Mutating a minibinder against a DUF433 domain-containing protein

The target is a DUF433 domain-containing protein from Cyanobacteriota: MTMKELEKKLLALTPSEKSQAIQLLVESLSNTWQGIEKTQGVCGGDARIAKTRIPIWSLVNYRIMGANDVRILQEFPHLSAADLANAWAYAEAHPEEIQAAIARNEEP

The starting binder is: SDPYKPGALRMMLNLGIARAVRAGARDIEREALRLARKDFRAFGYDPDDEEEGRDLRALEESVRRAVARLLAAR

The predicted pose of the binder on its target:
């Protein structure tokens, strides 16, 4: 879909529909983390690299123990540097969430 | 099959070793494998499932054999 096609569809909305669309876009932007997913039933709902079972908290834990990006990418040849950059950006923005997930995994 | 599982298992084992050493565990191998199995569950895998847990059980056996060889070579 081109930007011109999108503009036409947006301008055709009623005032009520425009208000709803604005709200959805705002929520989408505030909740969207590139390359990161949360899904009930996958990794217990913890944040993970999209389309994988690799939770962000595990990567943070590995980094704390001394692993750098080069070593991680060697061990995960199907991950990209962008995947890791997205994971680190998420962890930096959500430090309490990640530390809580680490703490839950440390419990018996 | 999950193409990320081999890397995840390596990470889990390395984390388990580092954590067992830091904690001063008497049996580093046993504690590291315990921690790796716990992480395997946390990633959403079932370590006791015939298919899903196969790679973990193979890793555990490989580690135990490697340690046994080292001890026998003394």
């Amino acid at each position: 879909m081109t930007m011109k096609e999108l503009e036409k569809k947006l301008l055709a909305l009623t005032p009520s529909e425009k208000s709803q669309a604005i709200q959805l876009l705002v929520e989408s932007l505030s909740n969207t983390w590139q390359g990161i997913e949360k899904t009930q039933g996958v990794c217990g709902g913890d944040a993970r690299i999209a389309k994988t079972r690799i939770p962000i908290w595990s990567l943070v834990n590995y980094r704390i123990m001394g692993a750098n990006d080069v070593r991680i990418l060697q061990e995960f040849p199907h991950l990209s540097a962008a995947d890791l950059a997205n994971a680190w950006a998420y962890a930096e923005a959500h430090p309490e969430e990640i530390q809580a997930a680490i703490a839950r995994n440390e419990e018996p | 099959s999950d193409p990320y599982k081999p890397g995840a298992l390596r990470m889990m084992l390395n984390l388990g070793i580092a954590r067992a050493v830091r904690a001063g565990a008497r049996d580093i191998e046993r504690e590291a494998l315990r921690l790796a199995r716990k992480d395997f569950r946390a990633f959403g895998y079932d370590p006791d499932d015939e298919e899903e847990g196969r790679d973990l059980r193979a890793l555990e056996e490989s580690v135990r054999r490697a340690v046994a060889r080292l001890l026998a070579a003394r």

All structures and binding outcomes described here are computational estimates, and none has been measured.

The first step mutates glycine 7 to leucine, arginine 10 to proline and asparagine 14 to tryptophan in the binder's first helix, and the result is a large predicted loss. Originally Gly7 grazes the target, Arg10 rests against target Glu75, and Asn14 hydrogen-bonds to target Tyr62. The mutant cannot be placed reliably on the target. Proline may disrupt the helix, but its effect cannot be separated from the others. The starting design remains the baseline.

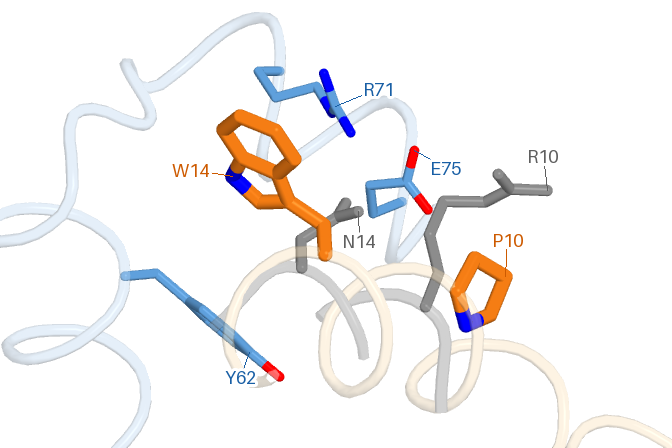
Asparagine 14 to tryptophan and arginine 10 to proline, with old side chains in gray, new ones in orange, and target Tyr62, Arg71 and Glu75 in blue. Dashes in these pictures mark polar contacts in a single prediction; the discussion ignores those that don't recur across predictions.

Mutating alanine 8 to methionine, arginine 19 to tryptophan and aspartate 39 to tryptophan is predicted to be highly advantageous. In the first helix, Met8 keeps target Phe76 and also reaches Ile54, while Trp19 keeps target Met65 and adds Glu106. In the second, Asp39 only brushes target Trp57 and Asn105, whereas Trp39 lies against them and hydrogen-bonds to the Asn105 backbone. Binder Arg34 also gains hydrogen bonds to the target backbone. Fuller packing probably helps, although no single mutation can take the credit. All three enter the baseline.

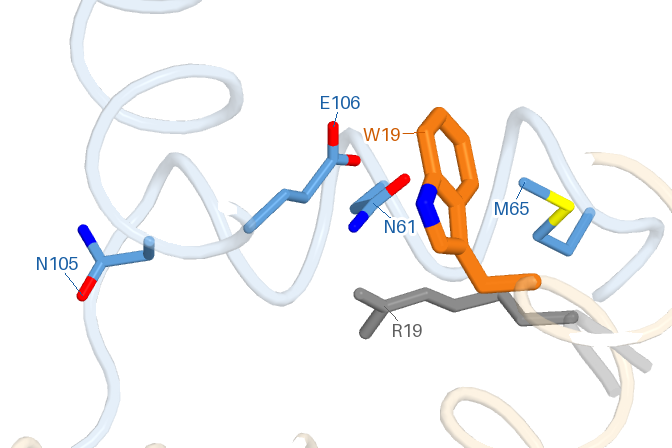
Arginine 19 to tryptophan, with target Asn61, Met65, Asn105 and Glu106.

Glycine 44 to aspartate, in the loop after the second helix, gives a predicted gain. The backbone hydrogen bond to target Arg53 persists, and Asp44 adds contact with target Val42 and a hydrogen bond to the backbone of Cys43. Binder Asp2 also forms a salt bridge with target Arg53. A short polar side chain may anchor the loop as glycine cannot, and the mutation is carried forward.

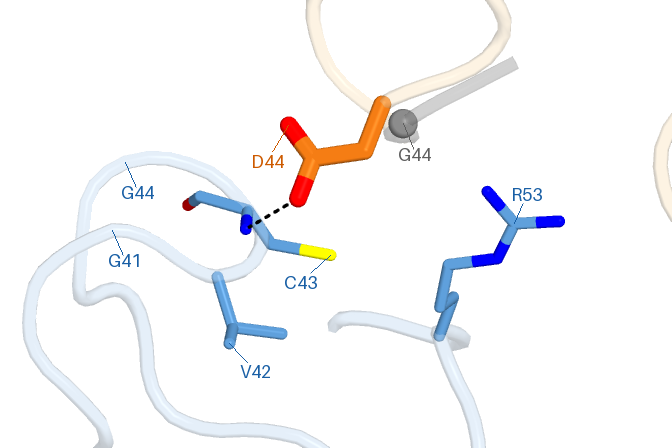
Binder glycine 44 to aspartate, with the target's Gly41, Val42, Cys43, Gly44 and Arg53.

The next step combines proline 3 to serine, asparagine 14 to methionine and leucine 15 to tyrosine, and is far inferior by the score. In the baseline, Pro3 in the opening loop touches target His78. On the first helix, Asn14 hydrogen-bonds to target Tyr62, and Leu15 nestles among target Asn61, Tyr62 and Met65. No dependable complex emerges for the mutant, so a lost hydrogen bond and crowding by tyrosine are only possibilities. The baseline stands.

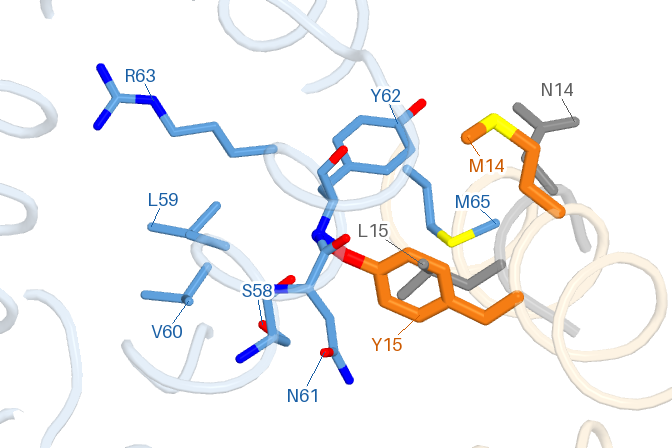
Leucine 15 to tyrosine and asparagine 14 to methionine, with target residues including Ser58, Asn61, Tyr62 and Met65.

Arginine 34 to asparagine, in the second helix, is predicted to be severely damaging. Arg34 hydrogen-bonds to the backbone of target Glu106 and Glu107 and leans against Pro108, while Asn34 makes no consistent contact. Elsewhere, binder Asp2 loses its salt bridge and binder Ala18 parts from target Met65. Asparagine is probably too short to reach the target's C-terminal tail, and arginine stays.

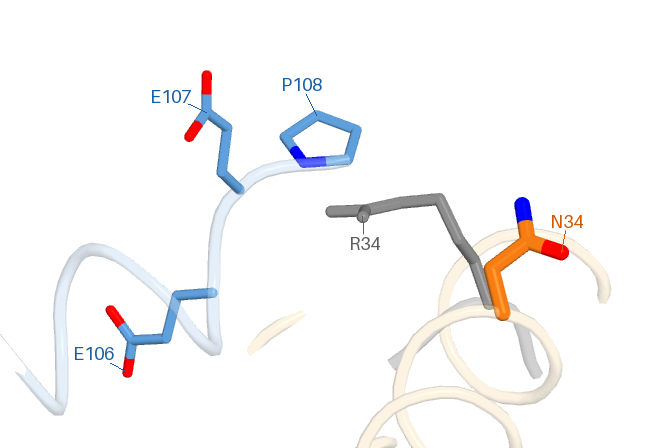
Arginine 34 to asparagine, with target Glu106, Glu107 and Pro108.

At the same position, arginine 34 to tryptophan brings a large predicted loss. Trp34 does lie against target Glu106, Glu107 and Pro108, but without arginine's hydrogen bonds, and binder Lys38 loses its bond to the backbone of target Arg104. Reach alone therefore seems insufficient. The acidic tail appears to prefer a long, positively charged hydrogen-bond donor, and the baseline keeps Arg34.

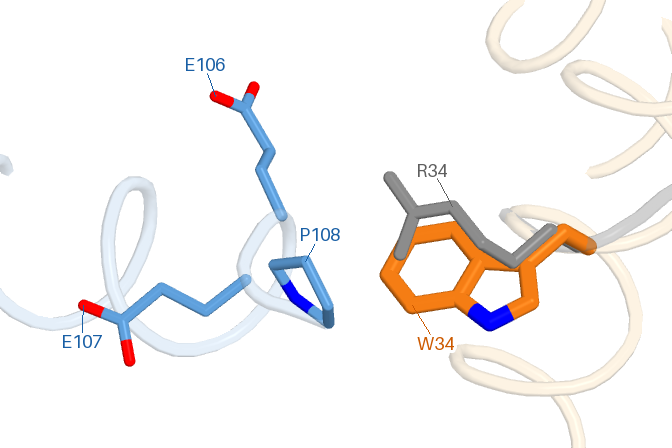
Arginine 34 to tryptophan, beside target Glu106, Glu107 and Pro108.

Together, proline 3 to isoleucine, arginine 10 to glutamine and phenylalanine 43 to alanine are predicted to be damaging. Ile3 and Gln10 preserve the contacts with target His78 and Glu75, respectively. In the second helix, however, Phe43 covers target Pro55, Trp57 and Ser58, whereas Ala43 only skims Cys43 and Arg53. Binder Asp44 also loses its bond to target Cys43. The missing ring is the likeliest cause, though this step does not isolate it. None of the three is kept.

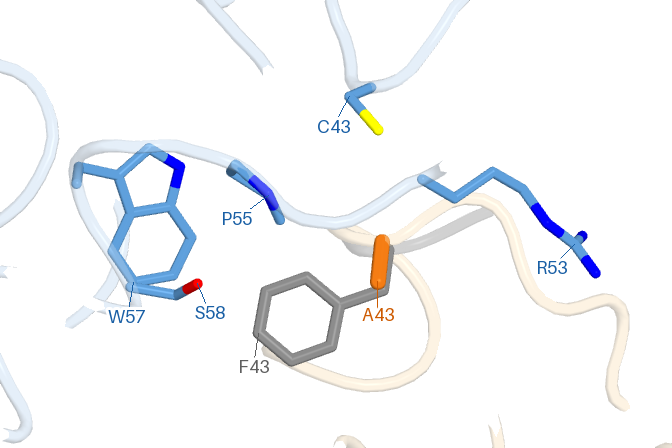
Phenylalanine 43 to alanine, with target Cys43, Arg53, Pro55, Trp57 and Ser58.

Changing leucine 35 to histidine in the second helix yields a design far inferior by the score. Either side chain touches target Glu106, but neighboring binder Arg34 loses its hydrogen bond to that residue's backbone. A polar ring may seat the target's tail less well than leucine does, although so small a change in contacts hardly explains the size of the loss. Leu35 remains.

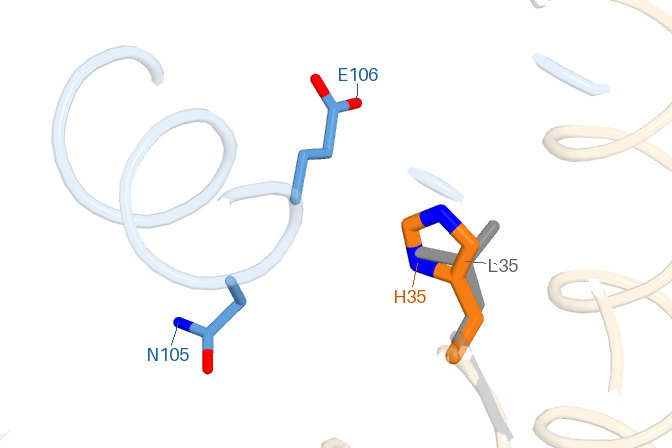
Leucine 35 to histidine, with target Asn105 and Glu106.

Methionine 8 to histidine, in the first helix, produces a predicted loss. His8 retains methionine's contacts with target Ile54 and Phe76 and even adds a hydrogen bond to the backbone of target Arg53. This hydrophobic patch plausibly suits a flexible, nonpolar side chain, and the new bond may not repay the cost of taking histidine out of water. The baseline keeps Met8.

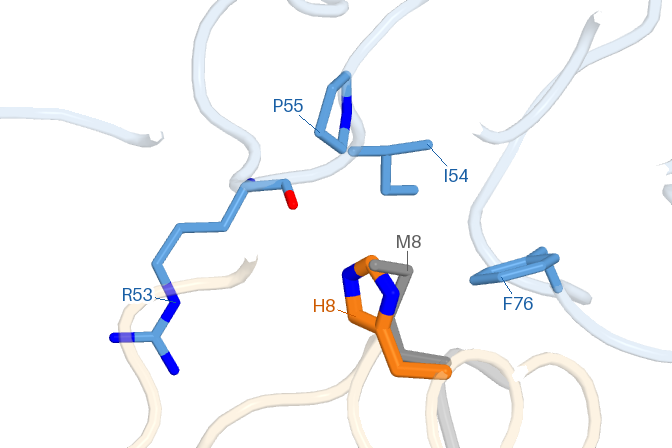
Methionine 8 to histidine, with target Arg53, Ile54, Pro55 and Phe76.

Returning tryptophan 39 to aspartate is predicted to be strongly damaging. Close contact with target Trp57 and Asn105 dwindles, and the hydrogen bond to the Asn105 backbone disappears. Along the same helix, binder Arg34 and Lys38 lose their bonds to target Glu106 and Arg104, respectively. This reversal isolates the value of Trp39, whose broad ring may both cover the target surface and steady its neighbors. Tryptophan is retained.

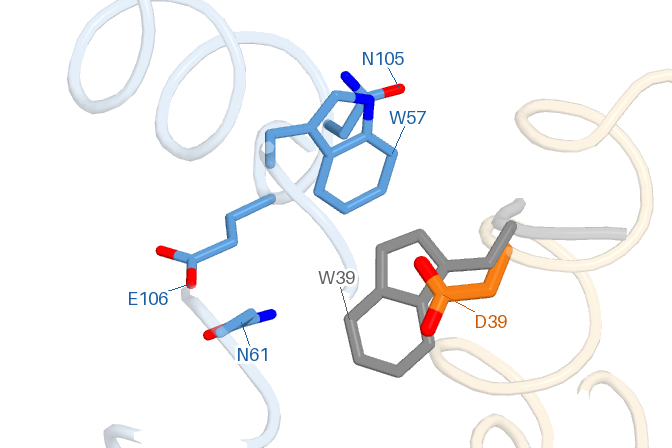
Tryptophan 39 to aspartate, with target Trp57, Asn61, Asn105 and Glu106.

One helical turn farther along, phenylalanine 43 to lysine causes a large predicted loss. Phe43 sits against target Pro55, Trp57 and Ser58, while the lysine variant has no trustworthy bound arrangement. Trading an aromatic ring for a positive charge is probably costly on this largely nonpolar patch, especially with target Arg53 nearby. The baseline is unchanged.

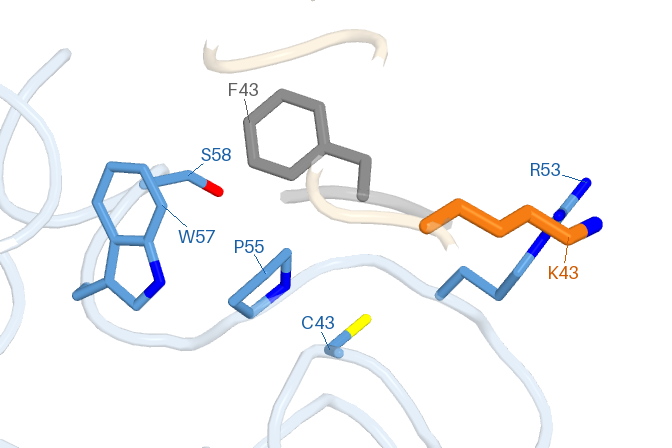
Phenylalanine 43 to lysine, overlaid on the baseline pose, with target Cys43, Arg53, Pro55, Trp57 and Ser58.

Tyrosine 4 to phenylalanine, at the start of the first helix, is predicted to be tolerated, leaving the design about level with the baseline. Either ring contacts target Thr52, Ile54, Phe76, His78 and Leu79, which suggests that the ring does the work and the hydroxyl adds little. With no clear gain, Tyr4 stays.

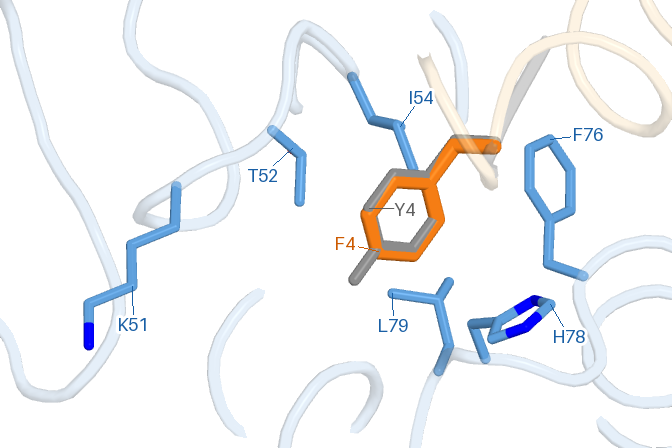
Tyrosine 4 to phenylalanine, with target Lys51, Thr52, Ile54, Phe76, His78 and Leu79.

A step combining aspartate 2 to proline, alanine 42 to proline and glutamate 52 to serine is far inferior by the score. Asp2 in the opening loop and Glu52 in the third helix form salt bridges with target Arg53 in the baseline, while Ala42 in the second helix just meets the target. The mutant's placement is too uncertain to interpret. Lost charge pairing or a helix distorted by proline could be responsible, and the mutations are discarded.

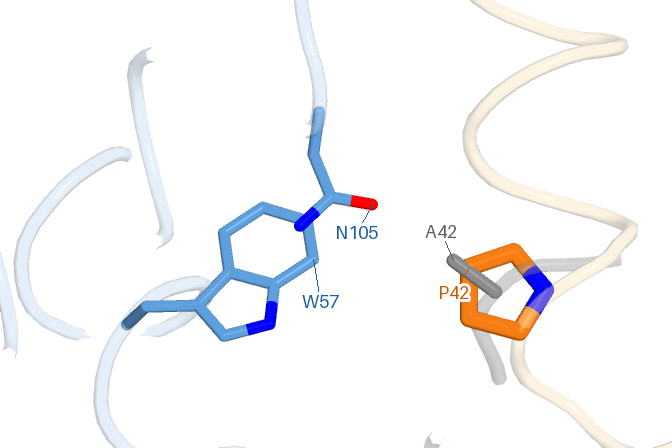
Alanine 42 to proline, overlaid on the baseline pose, with target Trp57 and Asn105.

On its own, alanine 42 to leucine is predicted to be severely damaging. Ala42 makes only glancing contact with target Cys43, Trp57 and Asn105, yet with leucine no reliable complex is obtained. Light contact need not mean spare room, and leucine may project too far for the helix to settle against the target. Alanine is kept.

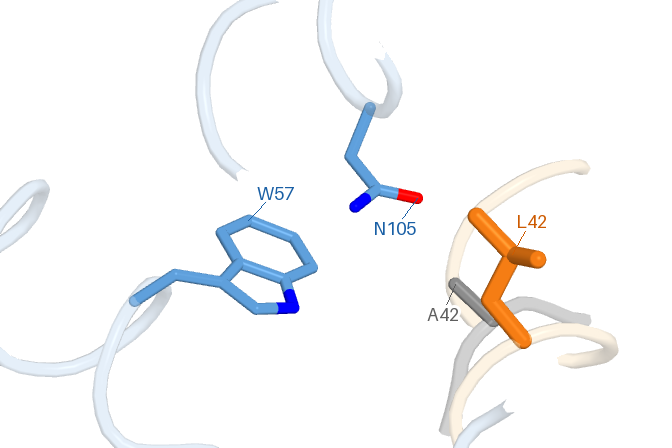
Alanine 42 to leucine, with target Trp57 and Asn105.

Mutating alanine 18 to methionine, tryptophan 39 to leucine and glutamate 52 to aspartate, one in each helix, gives a large predicted loss. Met18 touches target Met65 as alanine does. Leu39 keeps target Trp57 but loses Asn105, having no side-chain donor for the hydrogen bond, and the shorter Asp52 gives up the salt bridge with target Arg53. Binder Asp2, Trp19 and Arg34 lose polar contacts too. The blame cannot be apportioned, and the baseline stands.

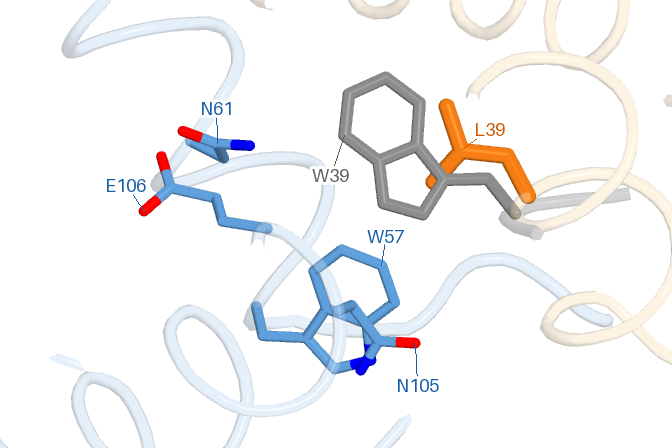
Tryptophan 39 to leucine, with target Trp57, Asn61, Asn105 and Glu106.

Lysine 38 to asparagine, in the second helix, is predicted to be highly damaging. Lys38 runs alongside target Asn105 and Glu106 and hydrogen-bonds to the backbone of Arg104 and Glu107. Asn38 keeps only the bond to Glu107. As at binder position 34, length and positive charge seem to suit the carbonyl oxygens exposed where the target's last helix ends. Lysine remains.

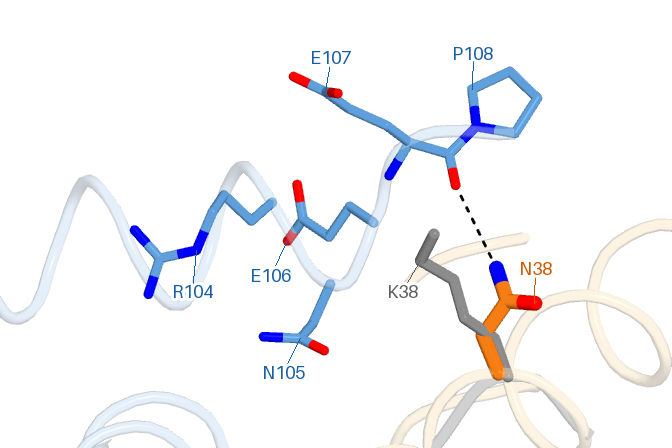
Lysine 38 to asparagine, with target Arg104, Asn105, Glu106, Glu107 and Pro108.

Returning tryptophan 19 to arginine in the first helix makes the design superior by the score. Trp19 contacts target Asn61, Met65 and Glu106, with a hydrogen bond to Asn61. Arg19 keeps Met65 and forms a salt bridge with Glu106, which apparently outweighs losing Asn61 and the bond from binder Lys38 to target Arg104. The earlier gain from three simultaneous mutations thus probably came from Met8 and Trp39. Arg19 joins the baseline.

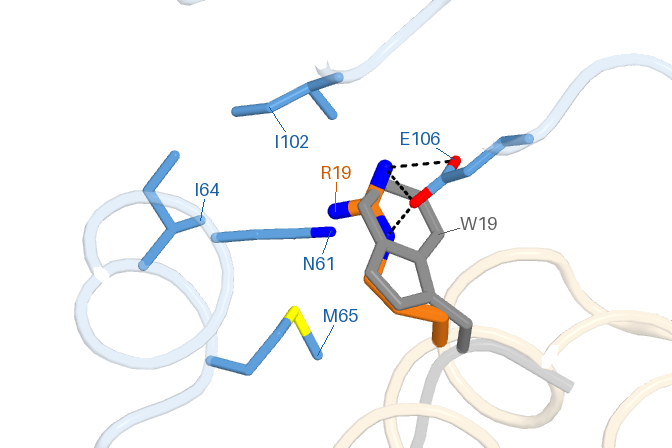
Tryptophan 19 to arginine, with target Asn61, Ile64, Met65, Ile102 and Glu106.

Alanine 42 to valine is predicted to be tolerated, with essentially no gain or loss. Like alanine, Val42 only grazes target Cys43, Trp57 and Asn105, while binder Lys38 regains its bond to target Arg104. Compact valine seems to fit where the longer leucine does not, but it brings no clear advantage, so Ala42 stays.

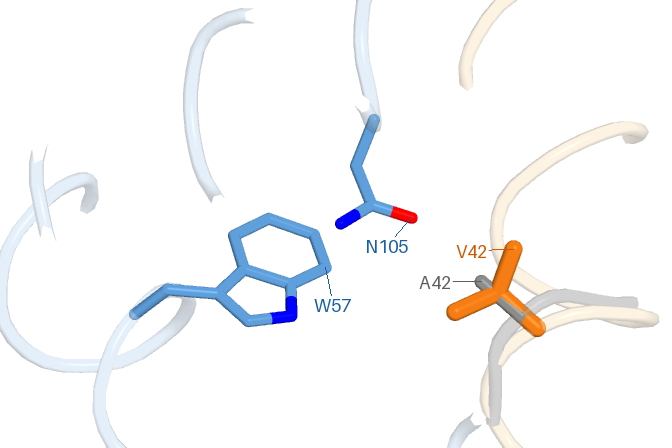
Alanine 42 to valine, with target Trp57 and Asn105.

The best design overall carries alanine 8 to methionine, aspartate 39 to tryptophan and glycine 44 to aspartate. It is far superior to the start by the score, and its interface is predicted with confidence.

Its sequence is: SDPYKPGMLRMMLNLGIARAVRAGARDIEREALRLARKWFRAFDYDPDDEEEGRDLRALEESVRRAVARLLAAR

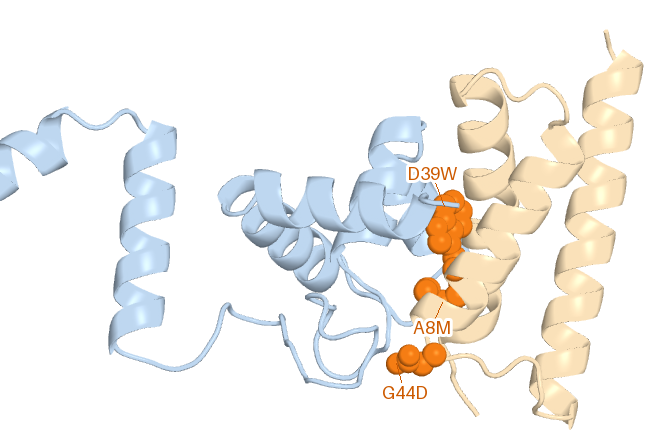
The whole final complex, with the target in pale blue, the binder in pale orange and side chains that differ from the start as orange spheres.

Against this target, the predictions favor nonpolar packing from two binder helices, bordered by polar contacts. On the first helix, they favor an aromatic ring at position 4 and methionine at 8, facing target Ile54 and Phe76. Binder Met11, Asn14 and Leu15 surround target Tyr62, although none is tested alone. On the second helix, they favor tryptophan at 39 and phenylalanine at 43 against target Trp57, with a compact residue at 42.

Around the target's acidic C-terminal end, the predictions favor long basic side chains, namely binder Arg19, Arg34 and Lys38, with leucine at 35. Binder Asp44 suits the target loop at Cys43, and an acidic partner for target Arg53 may help. The changes to avoid, by these predictions, are shortening or neutralizing positions 34 and 38, removing the rings at 39 and 43, placing histidine at 8 or 35 or leucine at 42, and probably putting proline inside either helix.